# Tuning a nanobody against an XRE family regulator

The surface this nanobody covers, on an XRE family transcriptional regulator, is mostly helix with a little adjoining loop. It mixes charged, polar and hydrophobic side chains.

Target: MRIRTVQEWEIELGDSLRTLRLHRNLDQATLAARAGISVRSLRNLESGNGSSLHTLIEVVRTLGRESWLELIAPIPTINPVMMTRHAIPRQRASKPRRKPPSQAT

Starting nanobody: QVQLQESGGGLVQAGGSLRLSCVASGRTSNLHAQVWFRQAPGKERKFVAAITGGLIAYAESVKGRFTISRDNAKNTVHLQMNSLKPEDTAVYYCHSEDRDDGNQYWGKGTQVTVSS

Backbone model:
């Protein structure tokens, strides 16, 4: 499997975002306006020509994919080996102490 | 500066097949996203399929029945449509987006009519 360069990753990420926008029947002007960014910034992102983290996050949020950001820097999952083994959900969501800082629901 | 021309539409019975083609001419070197949309009478235009670089996507209603492909040597994109249903009846539009300058191009459309 070939190692991709940073530029190749930027192109592939841009291609994915363009494809998702098209799948949602949106043109670039409409997506850019909804994301609060310029059309040129969106075009640079989708073409792999460099972009800011802010622009990426605005576009991903506007396309309804903020959960992708969790995949980049996931909160660590429960590791049964490290947790001395135990099971659960009798919950469901139910829960030990639950502190949802980012989810101040 | 870029012209798109669709062909291959027509009348076909349900269950049949058609192959649409979209030929690009003019300054085509930066065309990147190549897309099919369709518009049924009185309805909004809707996404059908796209090929963007190496990524291919389909609308859920056509997955498994339609296949998009690209022939870069001929600047042509194809849509193979199998197992056609009456609800596939629409004008099919070819769409392309330039990678760098944001220009977007539309063909004039080709009618597909699927009789039951």
């Amino acid at each position: 499997m070939r190692i991709r360069t940073v530029q190749e990753w930027e192109i592939e990420l841009g291609d994915s975002l363009r494809t998702l926008r098209l799948h949602r029947n949106l043109d670039q002007a409409t997506l850019a306006a909804r994301a609060g960014i310029s059309v040129r910034s969106l075009r640079n992102l989708e073409s792999g020509n460099g972009s800011s983290l802010h622009t990426l996050i605005e576009v991903v949020r506007t396309l309804g994919r903020e959960s992708w950001l969790e995949l980049i820097a996931p909160i660590p999952t429960i590791n049964p080996v490290m947790m001395t083994r135990h099971a659960i959900p009798r919950q469901r969501a139910s829960k030990p102490r639950r502190k949802p800082p980012s989810q101040a629901t | 500066q870029v012209q798109l021309q669709e062909s291959g539409g027509g009348l076909v019975q349900a269950g049949g097949s058609l192959r649409l083609s979209c030929v690009a001419s003019g300054r085509t070197s930066n065309l990147h996203a190549q897309v099919w949309f369709r518009q049924a009478p009185g309805k909004e235009r809707k996404f059908v399929a796209a090929i963007t670089g190496g990524l291919i996507a389909y609308a859920e209603s056509v997955k498994g029945r339609f296949t998009i492909s690209r022939d870069n040597a001929k600047n042509t994109v194809h849509l193979q449509m199998n197992s056609l249903k009456p609800e596939d009846t629409a004008v099919y539009y070819c769409h392309s987006e330039d990678r760098d300058d944001g220009n977007q191009y539309w063909g004039k459309g080709t009618q597909v009519t699927v009789s039951s």

Residues are numbered sequentially along each chain, without an antibody numbering scheme. All structures here are models, and every effect on binding is calculated rather than measured. Each mutant of the nanobody is compared with the reference, the best design up to that point.

## 1. What does E97S do?

Prediction: It ranks far worse. In the starting design, E97 in CDR3 forms salt bridges with the target's R18 and R21, despite lying near the like-charged target residue E46. Serine is short and neutral, and the mutant cannot be placed reliably on the target, probably because that charge pairing is gone.

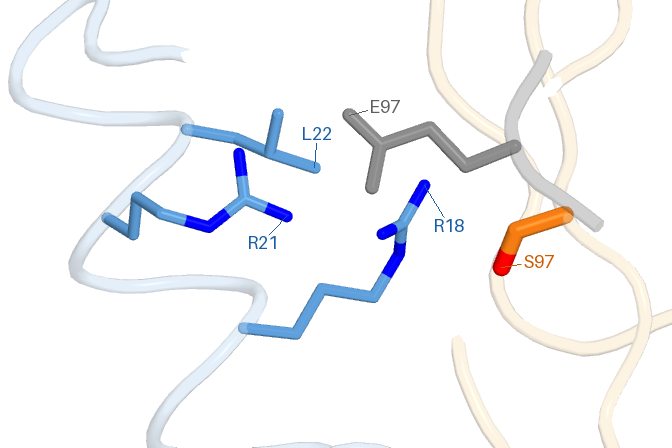
E97S beside target R18, R21 and L22, with the old side chain in gray, the new one in orange and target residues in blue. In every panel, a dashed line is a polar contact in that particular model; the text follows the consensus of the predictions, so the two can differ.

## 2. How does L55I fare?

Prediction: It ranks better and becomes the reference. L55 in CDR2 rests against the target's D15 and S16. Isoleucine keeps those contacts and adds T19, so branching nearer the backbone may suit this helix face. Elsewhere, the nanobody's R99 gains a backbone hydrogen bond to target R18 and stops packing against S47.

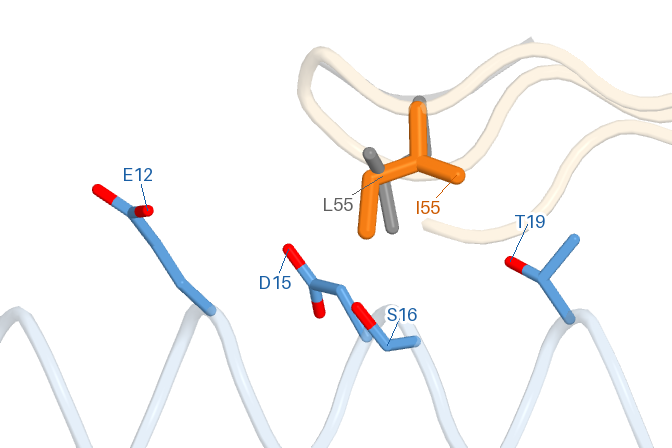
L55I with target E12, D15, S16 and T19.

## 3. What happens with E97H?

Prediction: A large loss. The reference glutamate pairs with target R18 and R21 and also touches L22. Histidine can form hydrogen bonds but offers the arginines no negative charge, which may be why no dependable binding mode emerges.

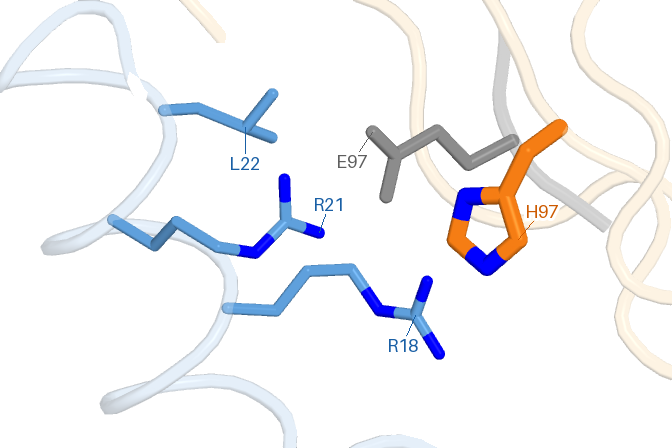
E97H, overlaid on the reference pose, near target R18, R21 and L22.

## 4. Where does A57Y/A59E rank?

Prediction: Far below the reference. Both CDR2 alanines only graze the target, A57 at T19 and H23, and A59 at H23. With tyrosine and glutamate, the model finds no convincing complex. Added bulk or charge could be responsible, and the two mutations cannot be judged separately.

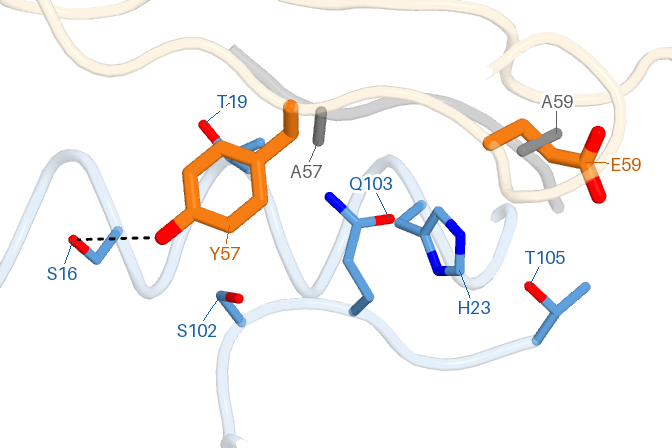
A57Y/A59E near target S16, T19 and H23.

## 5. What is the effect of D100R?

Prediction: The mutant ranks much worse. D100 in CDR3 makes only glancing contact with target R43, S47 and N49, yet with arginine there the nanobody's placement becomes uncertain. A long, positive side chain may be unwelcome so close to R43.

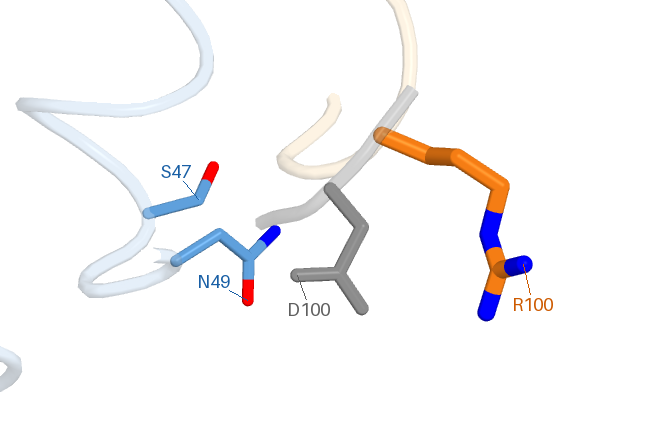
D100R beside target S47 and N49.

## 6. How does T52L compare?

Prediction: It ranks worse. T52 in CDR2 lies against target D15 and hydrogen-bonds to T19. Leucine touches D15, R18 and T19 but cannot form that bond.

The effects spread. The nanobody's E97 loses its salt bridge to target R21 and its contact with L22, and framework residue F47 leaves target H23. New contacts, from F37 to target L22 and from R99 to target I11 and N49, evidently do not compensate. The larger side chain may shift how the nanobody sits.

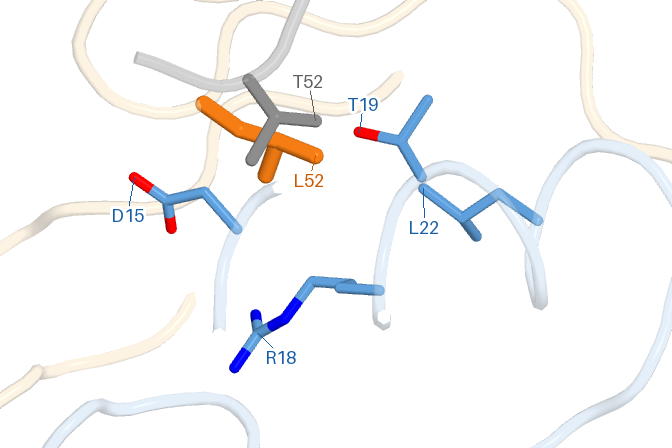
T52L among target D15, R18, T19 and L22.

## 7. What comes of H32Y?

Prediction: A steep loss. H32 in CDR1 sits against target D15 and hydrogen-bonds to it. Tyrosine gives no trustworthy complex, perhaps because its longer side chain puts the hydrogen-bonding group in the wrong place.

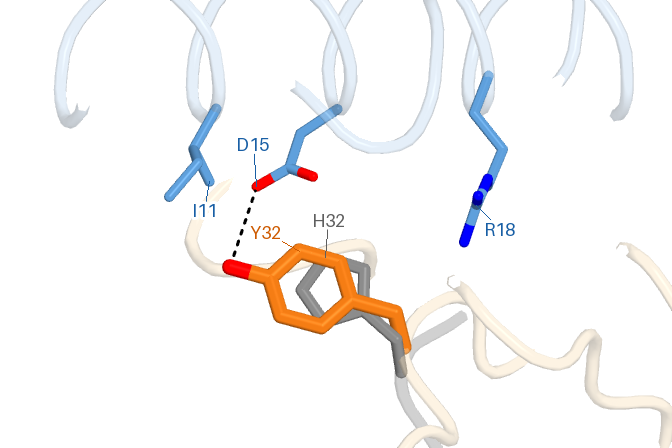
H32Y near target I11, D15 and R18.

## 8. What does A57S change?

Prediction: This is a gain, and A57S joins L55I in the reference. Alanine only brushes target T19 and H23, whereas serine hydrogen-bonds to H23, a plausible benefit for very little added bulk. Meanwhile, the nanobody's Y58 gives up its backbone hydrogen bond to H23, and T52 gains contact with target R18.

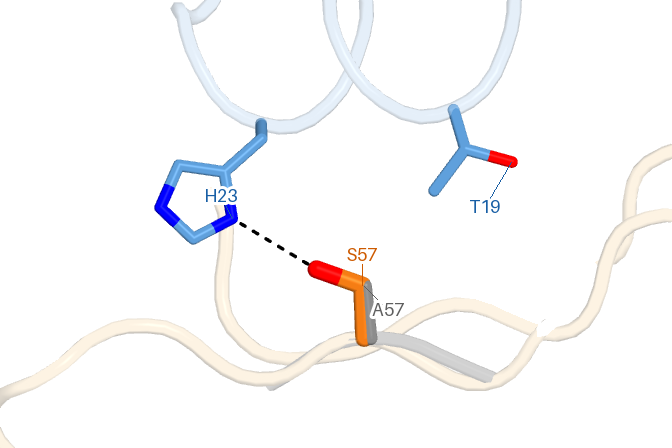
A57S beside target T19 and H23.

## 9. How does D100T rank?

Prediction: About level, so the reference keeps D100. Aspartate skims target S47 and N49, and threonine does likewise while also grazing R43. The negative charge seems dispensable, which suggests that the trouble with D100R was arginine's size or positive charge.

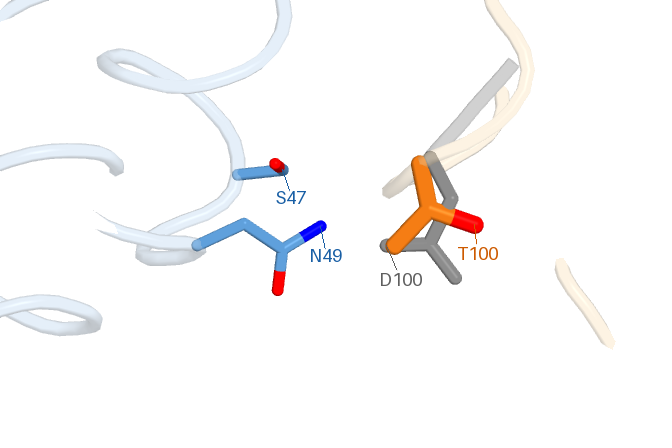
D100T near target S47 and N49, with the reference nanobody overlaid on the mutant's pose.

## 10. What happens with A33F/E97Q?

Prediction: The pair ranks far worse. A33 in CDR1 lightly touches target R18 and L22, close to where E97 forms its salt bridges. Glutamine keeps glutamate's shape without its charge, while phenylalanine adds a large ring. Either change could explain why the mutant has no well-defined position on the target.

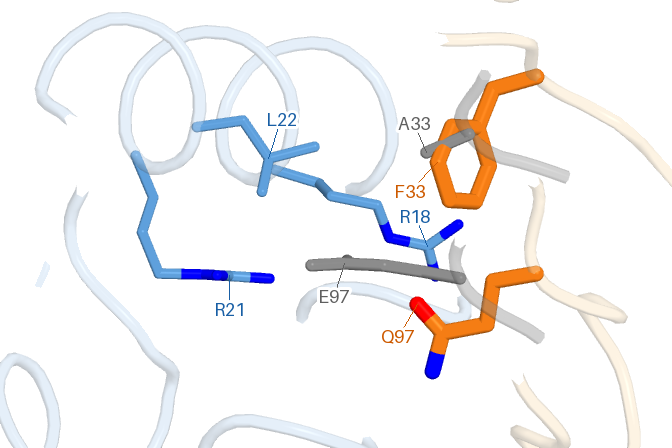
A33F/E97Q with target R18, R21 and L22.

## 11. Where does G53Y land?

Prediction: Far behind the reference. G53 in CDR2 has just a slight contact with target D15, and the tyrosine mutant yields no reliable complex. That contact explains little, though the loop may need glycine's small size or backbone freedom.

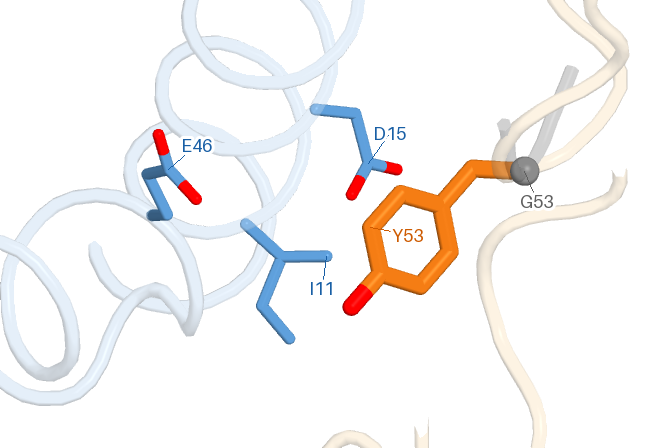
G53Y, overlaid on the reference pose, near target I11, D15 and E46.

## 12. What is the effect of E97Y/D101Q?

Prediction: A large loss. Both mutations remove a negative charge from CDR3, and the binding mode becomes uncertain. D101 only brushes target R43, whereas E97 pairs with R18 and R21. That makes E97Y the likelier cause, although this mutant alone cannot show it.

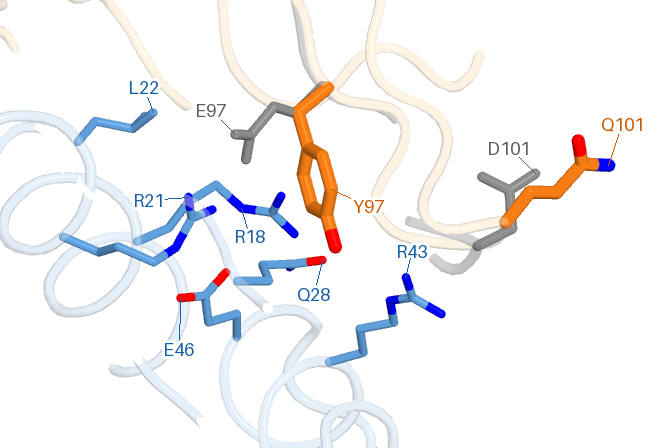
E97Y/D101Q, overlaid on the reference pose, near target R18, R21, R43 and E46.

## 13. How does E97Y/R99D fare?

Prediction: It ranks much worse. In the reference, E97 supplies the salt bridges while R99, also in CDR3, makes backbone hydrogen bonds to target R18 and S47. The mutant cannot be positioned with any certainty, so an acid at 99 apparently does not stand in for the one removed from 97.

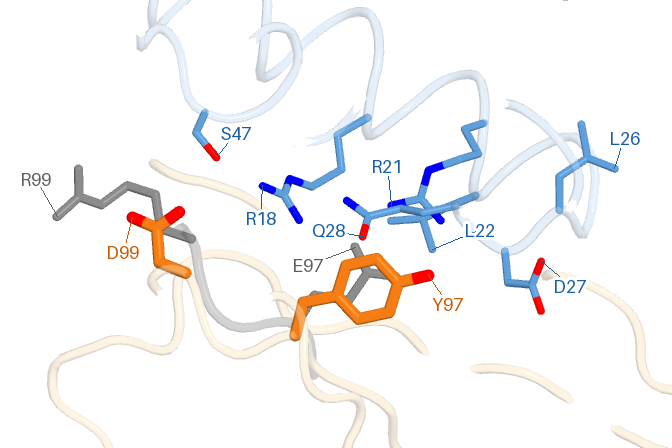
E97Y/R99D, overlaid on the reference pose, near target R18, R21 and S47.

## 14. What comes of A33N/R99M?

Prediction: Another large loss, with no credible complex. Asparagine puts a bigger, polar group where A33 grazes target R18 and L22. Methionine removes the charge of R99, although backbone hydrogen bonds like those to target R18 and S47 do not in principle require it. The contacts do not reveal which mutation matters.

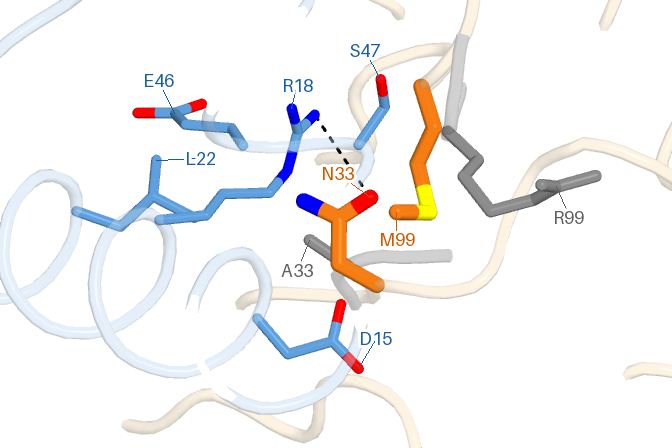
A33N/R99M among target D15, R18, L22, E46 and S47.

## 15. What does E97Y do alone?

Prediction: It ranks far worse. A bulky, neutral ring replaces the carboxylate that pairs with target R18 and R21, and again the model settles on no reliable arrangement. E97Y is therefore enough for a large loss without D101Q or R99D, whose own effects remain unknown.

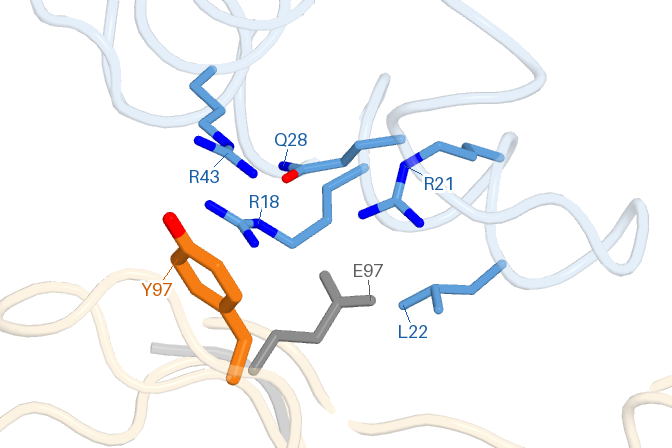
E97Y, overlaid on the reference pose, with target R18, R21, L22, Q28 and R43.

## 16. How does T52V/R99K compare?

Prediction: It ranks better, and both mutations enter the reference. Valine, similar in shape to threonine, stays against target D15 and R18 but gives up the hydrogen bond to T19. Lysine retains the backbone hydrogen bonds to target R18 and S47, and adds one from its side chain to the S47 backbone. The nanobody's S57 also settles more closely against target H23.

Neither mutation can take the credit alone. Still, the T19 bond looks expendable, which points to size or shape as the problem with T52L.

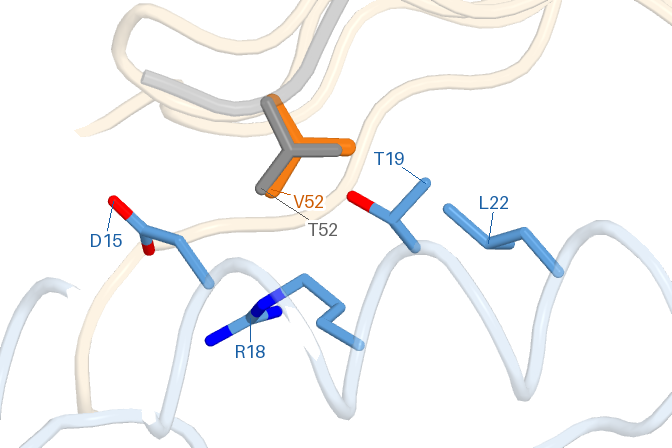
The T52V mutation beside target D15, R18, T19 and L22.

## 17. What happens with E97P?

Prediction: The mutant falls far below the reference. Proline cannot form glutamate's salt bridges to target R18 and R21, and it also constrains the CDR3 backbone. No convincing complex results, as with every other uncharged or non-acidic replacement here.

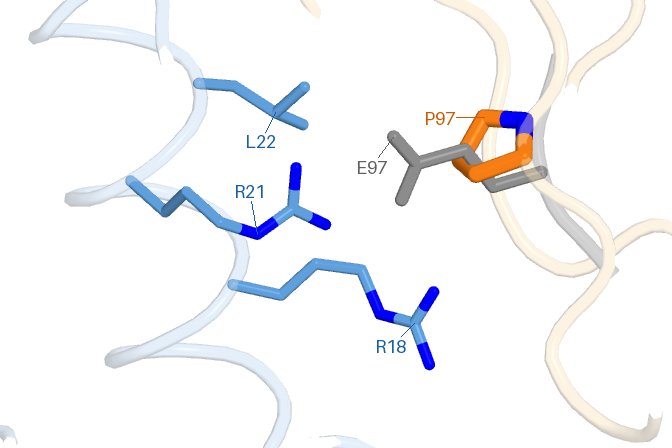
E97P, overlaid on the reference pose, near target R18, R21 and L22.

## 18. Where does K99W rank?

Prediction: Essentially a tie, so K99 stays. Tryptophan keeps the backbone hydrogen bond to target R18 and trades lysine's hydrogen bonds with S47 for packing against target I11 and S47. The exchange appears even, suggesting that this position does not need a positive charge.

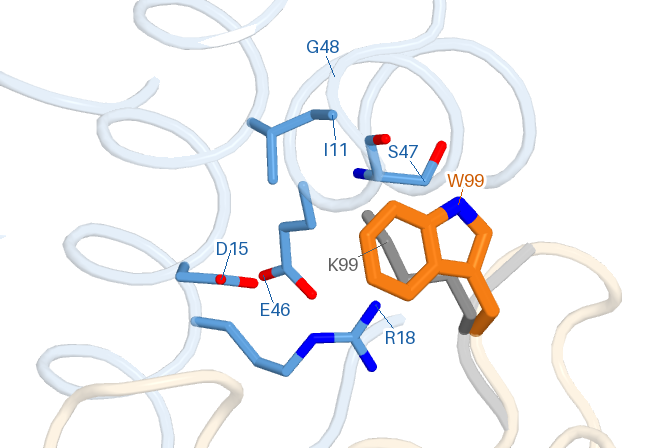
K99W among target I11, D15, R18, E46, S47 and G48.

## What this target wants from a binder

The best design is T52V/L55I/A57S/R99K. It ranks far better than the starting nanobody, and its interface is modelled with confidence.

Final nanobody: QVQLQESGGGLVQAGGSLRLSCVASGRTSNLHAQVWFRQAPGKERKFVAAIVGGIISYAESVKGRFTISRDNAKNTVHLQMNSLKPEDTAVYYCHSEDKDDGNQYWGKGTQVTVSS

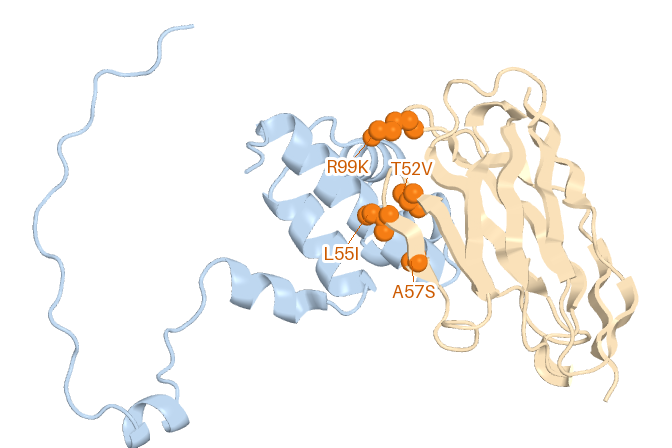
The final complex, with the target in pale blue, the nanobody in pale orange and the mutated side chains as orange spheres.

Above all, the predictions favor keeping glutamate at nanobody position 97, opposite the target's R18 and R21. They also favor H32, which hydrogen-bonds to target D15, and glycine at 53. The nanobody's V35, F37 and F47 cover target L22, with F47 also reaching H23 and N25, though these three were never varied.

In CDR2, the predictions favor compact, β-branched side chains against the helix: valine at 52 (tested only with R99K) near target D15 and R18, and isoleucine at 55 over D15 and S16. At 57 they favor serine, small and able to hydrogen-bond to target H23. CDR3 is more forgiving beyond E97. The backbones of D98 and K99 bond to target R18, while 99 accepts lysine or tryptophan and 100 accepts aspartate or threonine.

The changes to avoid, by these predictions, are removing the acid at 97, tyrosine at 32 or 53, leucine at 52 and arginine at 100. Larger residues at 33, 57 and 59 also deserve caution, although their losses came only in double mutants.